Designing a Nanobody for an Acidic Patch on a Bacterial VOC Domain Protein

The site considered here poses a problem of charge. Much of it is a loop crowded with aspartates, and more acid lies on a neighbouring helix. A binder must offer positive charge to match, yet it must also find footing on the few less acidic features nearby: a cysteine, some backbone, and a histidine close to the chain's end. The target is a VOC domain-containing protein from bacteria, and the binder is a nanobody, a single antibody domain that makes contact mainly through three loops, CDR1, CDR2 and CDR3.

Structures and outcomes alike were computed, not measured: each verdict on binding reflects how well the interface scored in a predicted structure. Whether any of these designs binds in reality is unknown.

Target sequence: MQIGHIELFVTDTAQARQFYEDVLGLEVTAVQGNGQFIWLKLADTEILLRPGLESPFISAYDQATAGLVLYTDNIDQTARTLARRGLKFQVNDGDDDCLTFTDPDGHWFQLVNPEDH
Starting nanobody: QVQLVESGGGLVQPGRSLRLSCAASGYPVSKRRMAWYRQAPGKQRELVASIKKSGTTKYADSVKGRFTISRDNGKNTVYLQMNSLKPEDTAVYYCNVGSYRYWGQGTQVTVSS

Here is the predicted structure of the unmutated complex.
């Protein structure tokens, strides 16, 4: 078996789309359900943004119930680009080589150079 | 399957030295970032030292000049040499491989008179 796509449940699909499209730079490939279901592409992976309930706040990456690890070959340039677009990285453990962040709904991500992972 | 086993912790007097070891199986320590973190009771976990694939090292300010991270690729092991230990170094020390990917169980270091 394999992962077919990832579904992210969000409280405001239009707000979430702004984050994934404008900040993370993902391509929107389809819009369905009167704008409430938004398909995004991240390289070879499809992501569906869809309506969901507000989740409890989790204050750190390794306390979350799920996390997505994003690979980049140029972590410094990628981090600068995302920060310029408004992404706020959370540094954990005083370790500024481990870059984590959330989307507006608190879905956790880690940005990593695959050579270090 | 990847396993990390920390050892070398214990109770020591201030000013003494300890050497922590993190023996890895199922994963080459030469090919990833390795790090030591520590967590004292009631405190947040903090980075102590890291070493990248390139050999570049980084240290917390509180341990610079006293602690040294190194690795032995032949033994697939990462070390933390801890000199001039202080009571403030008392913590559980954790080995990590791959930027939060694999964790050891931790080894207790206690520095007290």

Residues are numbered sequentially along each chain as shown, not by an antibody scheme.

In the starting model, the nanobody's Arg33 (CDR1) formed a salt bridge with the target's Asp95, Lys58 (CDR2) paired with Asp96 and Asp97, and Arg45 (framework) paired with Asp62 and Asp93. Framework residues Tyr37 and Leu47 also met the aspartate loop. Tyr27 and Arg32 (CDR1) and Arg101 (CDR3) hydrogen-bonded to the backbone of His117. In CDR3, the backbone of Ser99 bonded to Gln110, while Tyr100 reached Asp93 and Cys98. This was the first incumbent, the design each new one had to beat.

1. The first design made one replacement in CDR3, tyrosine 100 to proline. Predicted binding was weaker, and the incumbent stayed. Tyr100 had hydrogen-bonded to the target's Asp93 and rested against Cys98; the model gave Pro100 no reliable position. Proline has neither a hydroxyl nor an aromatic ring, so it probably could not replace those contacts.

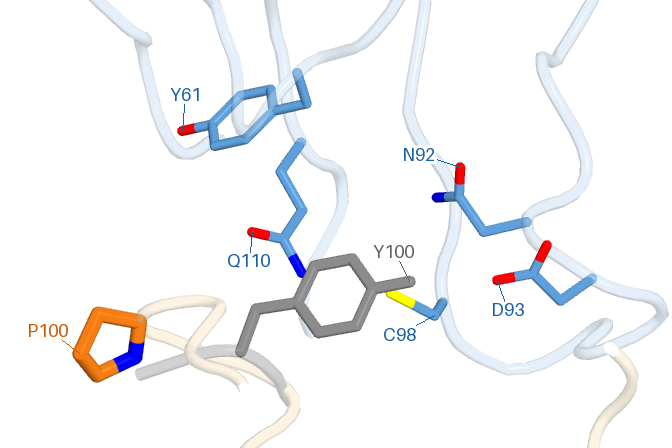
Tyrosine 100 to proline, with the old side chain in gray, the new one in orange, and target residues including Asp93 and Cys98 in blue. In every panel, a dashed line is a polar contact in that particular model; some don't hold up in repeat predictions, and the text doesn't count them.

2. Three replacements came together in the second design: lysine 52 to arginine in CDR2, and glycine 98 to leucine and serine 99 to arginine in CDR3. The result was weaker predicted binding, so none was kept. Lys52 and Gly98 had made only marginal contact, whereas the backbone of Ser99 had bonded to Gln110. None of the new residues was placed with confidence. Bulk added at two neighbouring CDR3 positions may have disturbed the loop, but the three effects cannot be separated.

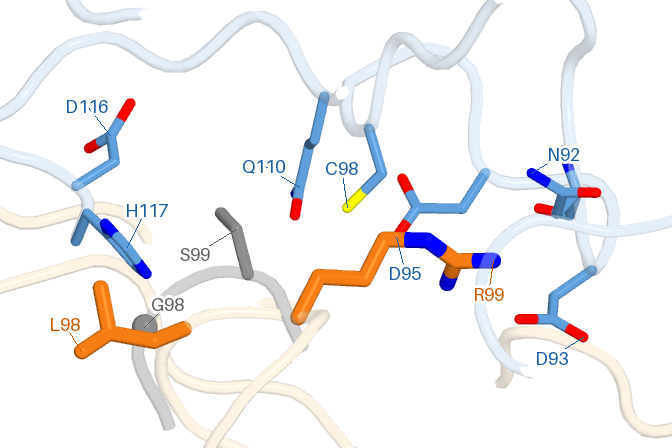
Serine 99 to arginine and glycine 98 to leucine, laid onto the earlier pose near the target's Asp93, Cys98, Gln110 and His117.

3. Next, arginine 33 to histidine in CDR1 was paired with lysine 58 to histidine in CDR2. Predicted binding was much weaker, and the incumbent held. Arg33 had formed a salt bridge with Asp95, and Lys58 with Asp96 and Asp97; neither histidine found a dependable position. Histidine is mostly uncharged at neutral pH, so the likeliest reason is lost positive charge opposite the aspartates, though the pair leaves each share unknown.

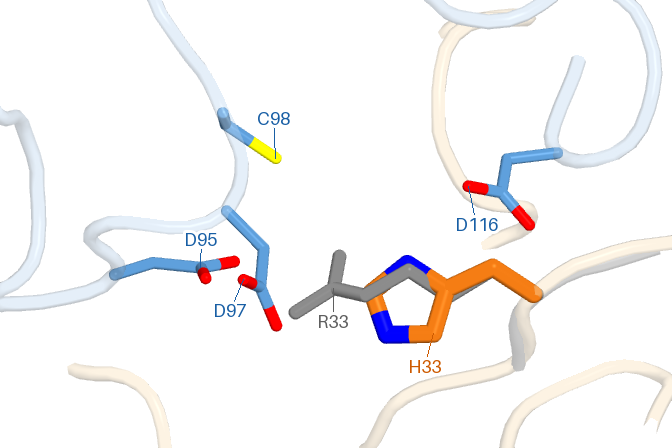
Arginine 33 to histidine, laid onto the earlier pose beside the target's Asp95, Asp97 and Asp116.

4. The fourth design changed arginine 101 to serine in CDR3. Predicted binding was essentially unchanged, and the incumbent was retained. Arg101 had lain against His117 and hydrogen-bonded to its backbone, while the shorter Ser101 only grazed it. Elsewhere, the nanobody's Lys53 gained a salt bridge with Glu115, and Ser99 came to rest against Cys98. Those gains may have offset the loss.

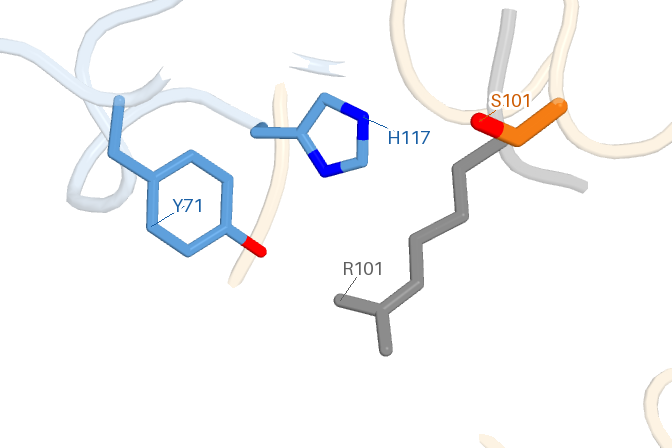
Arginine 101 to serine, near the target's Tyr71 and His117.

5. In CDR1, arginine 32 was replaced by histidine. This too left predicted binding about level, and the replacement was not carried forward. Arg32 had touched Asp116 and His117 and hydrogen-bonded to the backbone of His117. His32 kept both contacts with His117 and lost only the one with Asp116, which fits the small effect.

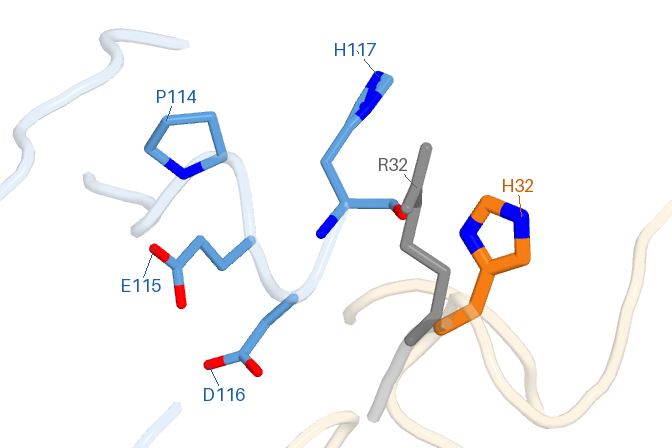
Arginine 32 to histidine, near the target's Glu115, Asp116 and His117.

6. The sixth design combined tyrosine 27 to methionine and arginine 33 to serine, both in CDR1, with tyrosine 100 to glutamate in CDR3. Much weaker predicted binding followed, and all three were dropped. The incumbent's residues had held the backbone of His117, Asp95, and Asp93 with Cys98, respectively; no replacement settled into a trustworthy pose. Removing a positive charge and adding a negative one beside aspartates probably hurt, but the design does not show which change mattered most.

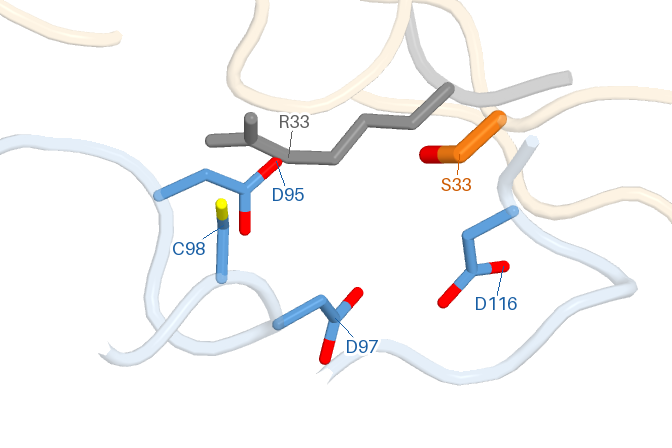
Arginine 33 to serine, near the target's Asp95, Asp97 and Asp116.

7. Here tyrosine 27 became glycine and arginine 32 became asparagine in CDR1, and arginine 101 became tyrosine in CDR3. Predicted binding was weaker, leaving the incumbent in place. All three original side chains had hydrogen-bonded to the backbone of His117, and none of the newcomers was modelled with confidence. Since replacing Arg32 or Arg101 alone had cost little, the loss may stem from Tyr27, from Tyr101, or from changing all three at once.

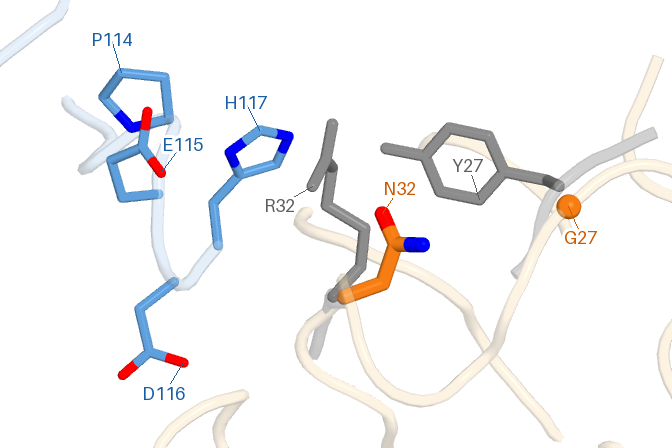
Arginine 32 to asparagine and tyrosine 27 to glycine, near the target's Glu115, Asp116 and His117.

8. Tyrosine 27 to leucine in CDR1 was joined by glycine 98 to methionine and serine 99 to glycine in CDR3. The outcome was weaker predicted binding, and the incumbent survived. Tyr27 had bonded to the backbone of His117 and the backbone of Ser99 to Gln110, while Gly98 had only brushed Asp116 and His117. The new residues could not be placed reliably. Leucine lacks the hydroxyl that tyrosine offers, which may account for part of the loss.

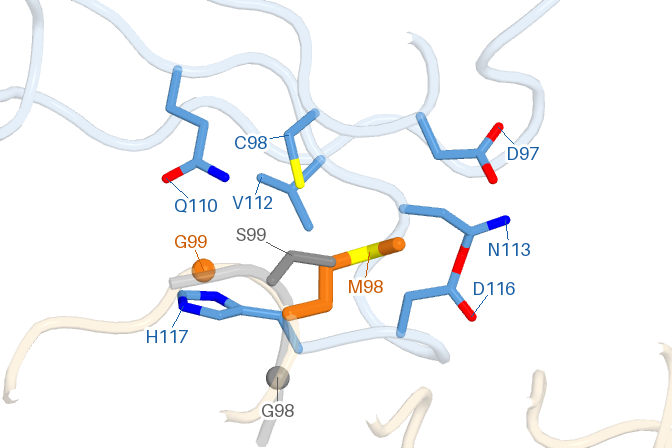
Glycine 98 to methionine and serine 99 to glycine, laid onto the earlier pose near the target's Cys98, Gln110, Asp116 and His117.

9. The ninth design made a single replacement in CDR3, serine 99 to lysine. Predicted binding was stronger, and the lysine was carried forward in a new incumbent. The backbone bond to Gln110 disappeared, but Lys99 formed a salt bridge with Asp93, hydrogen-bonded to the backbone of Asn92 and lay against Cys98. Tyr100 left Asp93 and Cys98 for the target's Tyr61, Asp62 and Thr100, and Arg45 lost its salt bridge with Asp62. A new positive charge beside an aspartate is the likely benefit.

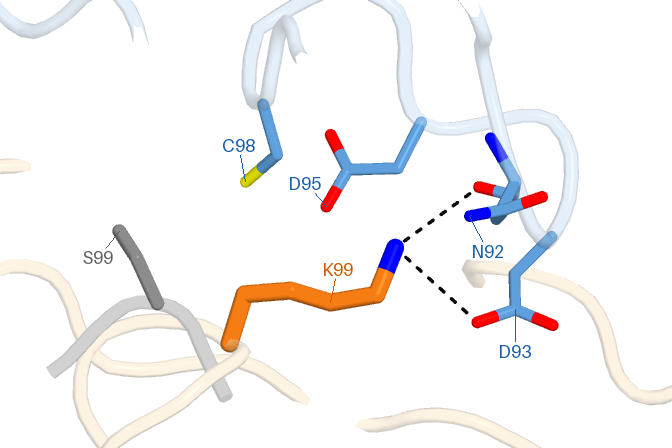
Serine 99 to lysine, with the old binder laid onto the new pose, near the target's Asn92, Asp93 and Cys98.

10. Arginine 32 to proline in CDR1 and serine 50 to tyrosine in CDR2 were introduced together. Predicted binding was stronger again, and both joined the incumbent. Pro32 still touched His117 but gave up the arginine's hydrogen bond to it. Tyr50 lay against Asp97, which Ser50 had hardly reached. Arg33 now formed a salt bridge with Asp97 as well as Asp95, and Arg45 regained Asp62, although Lys58 lost Asp97. The larger tyrosine surface may have helped, but the pair was not separated.

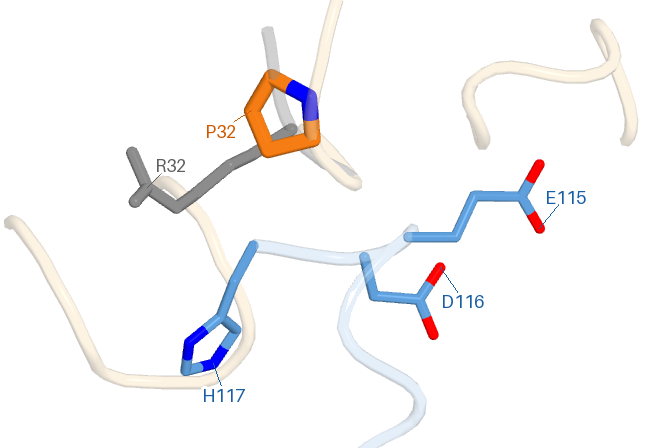
Arginine 32 to proline, near the target's Glu115, Asp116 and His117.

11. Arginine 33 to aspartate was the only replacement in the next design. Predicted binding was much weaker, and the incumbent remained. Arg33 had formed salt bridges with Asp95 and Asp97, and its backbone had paired with that of Asp116. Asp33 was given no reliable position. It would have set negative charge against negative charge, so repulsion is the probable cause.

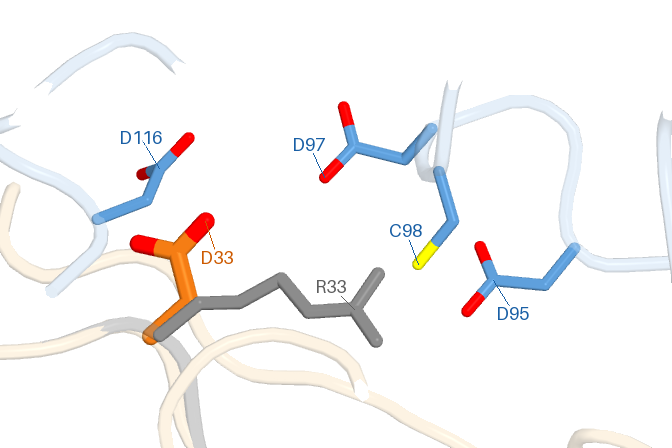
Arginine 33 to aspartate, laid onto the earlier pose beside the target's Asp95, Asp97 and Asp116.

12. The twelfth design returned proline 32 to arginine and changed lysine 52 to arginine. Much weaker predicted binding resulted, so Pro32 and Lys52 stayed. Arg32 touched Pro114 and His117 and hydrogen-bonded to the backbone of Pro114. Arg52 kept the salt bridge with Asp97, but only lay against Asp116, where Lys52 had formed a second one. Tyr27 lost its bond to the backbone of His117, and Lys53 gained a salt bridge with Glu115. With so much contact preserved, the size of the drop is not explained.

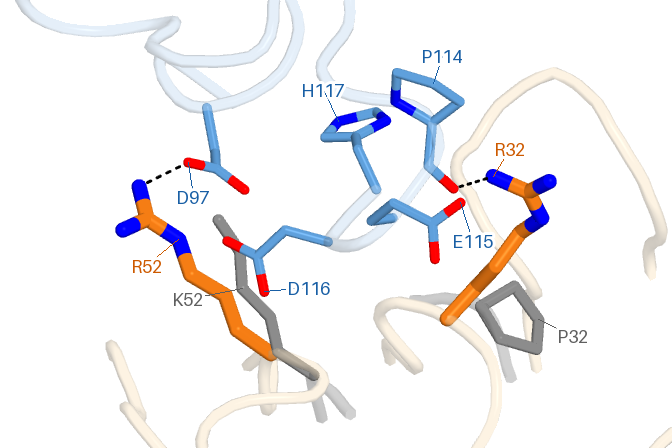
Proline 32 to arginine and lysine 52 to arginine, near the target's Asp97, Pro114, Asp116 and His117.

13. Three replacements followed: proline 28 to threonine and valine 29 to threonine in CDR1, and lysine 53 to asparagine in CDR2. Predicted binding was stronger, and all three were carried forward. None of these positions had a steady contact with the target before or after. Tyr37 gained contact with Asp95, while Tyr27 lost its bond to the backbone of His117 and Arg33 its packing against Asp116. These shifts do not explain the gain.

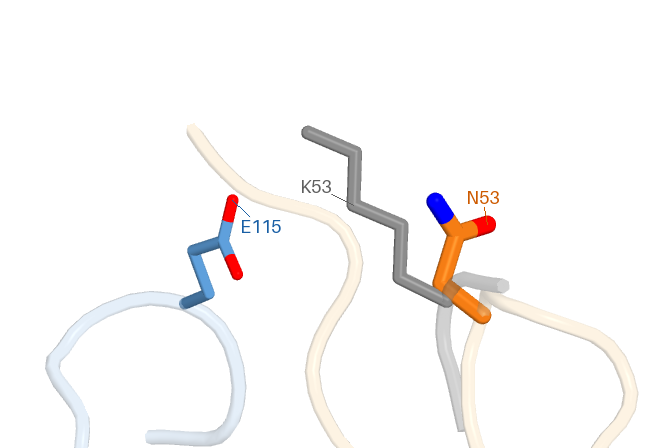
Lysine 53 to asparagine, near the target's Glu115.

14. Lysine 31 to threonine and arginine 33 to lysine, in CDR1, were combined with tyrosine 50 to leucine in CDR2. Predicted binding was much weaker, and the incumbent was kept. Arg33 had bridged Asp95 and Asp97, Tyr50 had rested against Asp97, and Lys31 had only skimmed Glu115. None of the replacements had a dependable pose. Lys33 preserved the charge at its position, so charge loss there cannot be the reason; the culprit among the three is unclear.

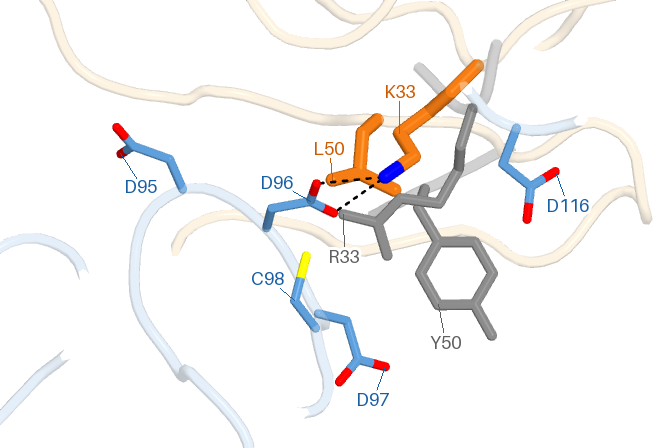
Arginine 33 to lysine and tyrosine 50 to leucine, near the target's Asp95, Asp97 and Asp116.

15. The fifteenth design paired serine 30 to aspartate with arginine 33 to lysine, both in CDR1. Again predicted binding was much weaker, and neither was adopted. Lys33 retained the salt bridges with Asp95 and Asp97 and the backbone pairing with Asp116. Asp30 made no steady contact, Tyr27 regained the backbone of His117, and Pro32 lost His117. Asp30 did add negative charge to a binder facing an acidic site, but the contacts themselves do not account for so large a fall.

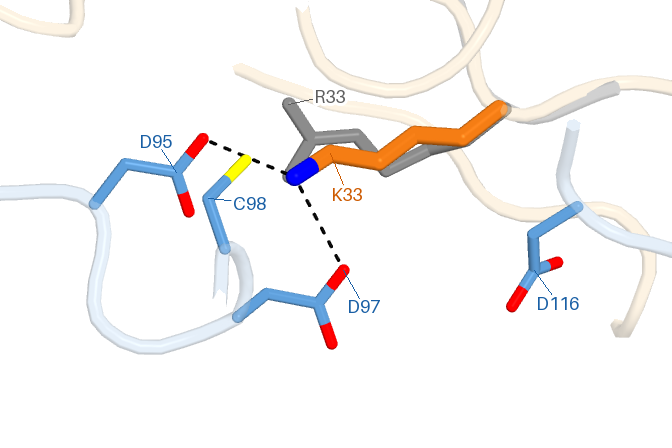
Arginine 33 to lysine, near the target's Asp95, Asp97 and Asp116.

16. Arginine 33 to lysine was then tried with lysine 52 to arginine. The pair gave much weaker predicted binding, and the incumbent stood. Arg33 had bridged Asp95 and Asp97, and Lys52 had bridged Asp97 and Asp116; neither new side chain was confidently placed. Both replacements conserve charge, so charge alone seems not to be enough at these positions.

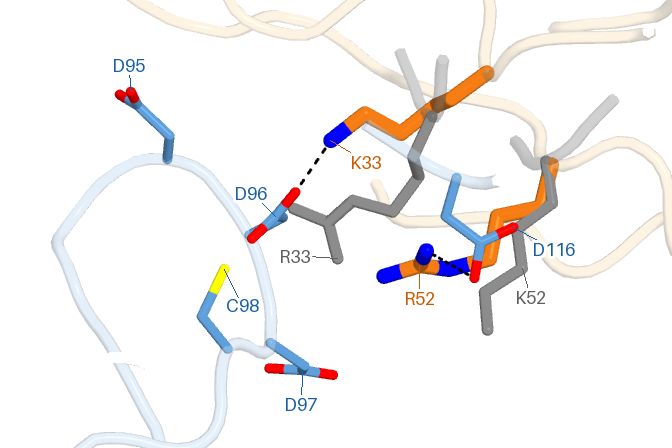
Arginine 33 to lysine and lysine 52 to arginine, near the target's Asp95, Asp97 and Asp116.

17. The last design changed tyrosine 50 to tryptophan in CDR2 and arginine 101 to phenylalanine in CDR3. Predicted binding was much weaker, and the incumbent was left unchanged. Tyr50 had lain against Asp97, and Arg101 had contacted His117 and hydrogen-bonded to its backbone. Neither aromatic newcomer had a reliable pose. Phenylalanine cannot make a side-chain hydrogen bond, which may have contributed, but the two effects remain entangled.

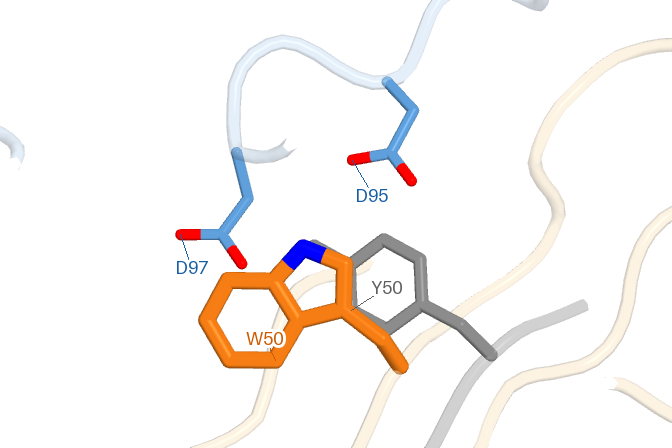
Tyrosine 50 to tryptophan, near the target's Asp95 and Asp97.

The overall best was therefore the design from the thirteenth round. It differs from the start by proline 28 to threonine, valine 29 to threonine, arginine 32 to proline, serine 50 to tyrosine, lysine 53 to asparagine and serine 99 to lysine. Its predicted binding was much stronger than the starting design's, and its interface was modelled with confidence.

Final nanobody: QVQLVESGGGLVQPGRSLRLSCAASGYTTSKPRMAWYRQAPGKQRELVAYIKNSGTTKYADSVKGRFTISRDNGKNTVYLQMNSLKPEDTAVYYCNVGKYRYWGQGTQVTVSS

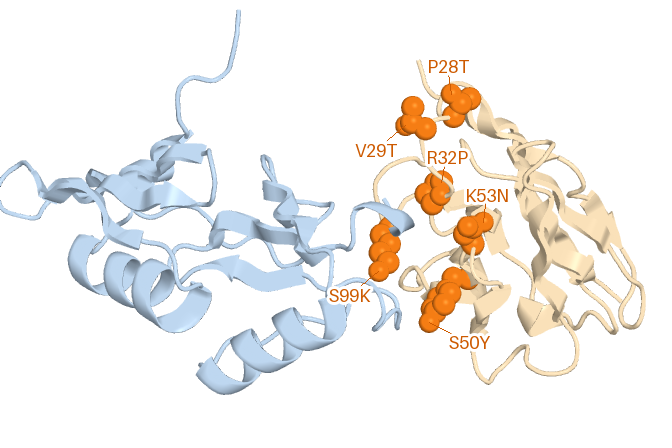
The whole final complex, with the target in pale blue, the nanobody in pale orange, and the side chains that differ from the start as orange spheres.

What the predictions favor for this target is positive charge, placed precisely. Arg33 is the clearest case: aspartate alone was much worse, and histidine, serine and lysine were much worse in company. Because lysine could keep the same salt bridges and still fare badly, arginine is the safer choice. Lys99 is the best-supported addition, since it helped by itself; in the final model it bridges Asp97 and Asp116. Lys52 also bridges those two, and arginine there appeared only in weaker designs, always beside other replacements. Lys58 and Arg45 complete the charged set, though Lys58 was tested only once, in a pair, and Arg45 never.

Around that charge, the predictions favor a few aromatic and small residues. Tyr100 suits a spot that calls for both a ring and a hydroxyl, given that proline alone weakened the design. Tyr50 is favored against Asp97, with leucine and tryptophan faring badly only in combination. Near His117 the demands look looser: Arg32 tolerated histidine, proline arrived with a gain shared with Tyr50, and Arg101 tolerated serine, though phenylalanine and tyrosine there came with losses in mixed designs. Tyr27 is best kept, with the same caution about mixed evidence, and so is Gly98, where larger side chains appeared only in weaker designs. The threonines at 28 and 29 and Asn53 came with a gain that contacts do not explain. Above all, the predictions advise against putting acidic side chains opposite the aspartate loop.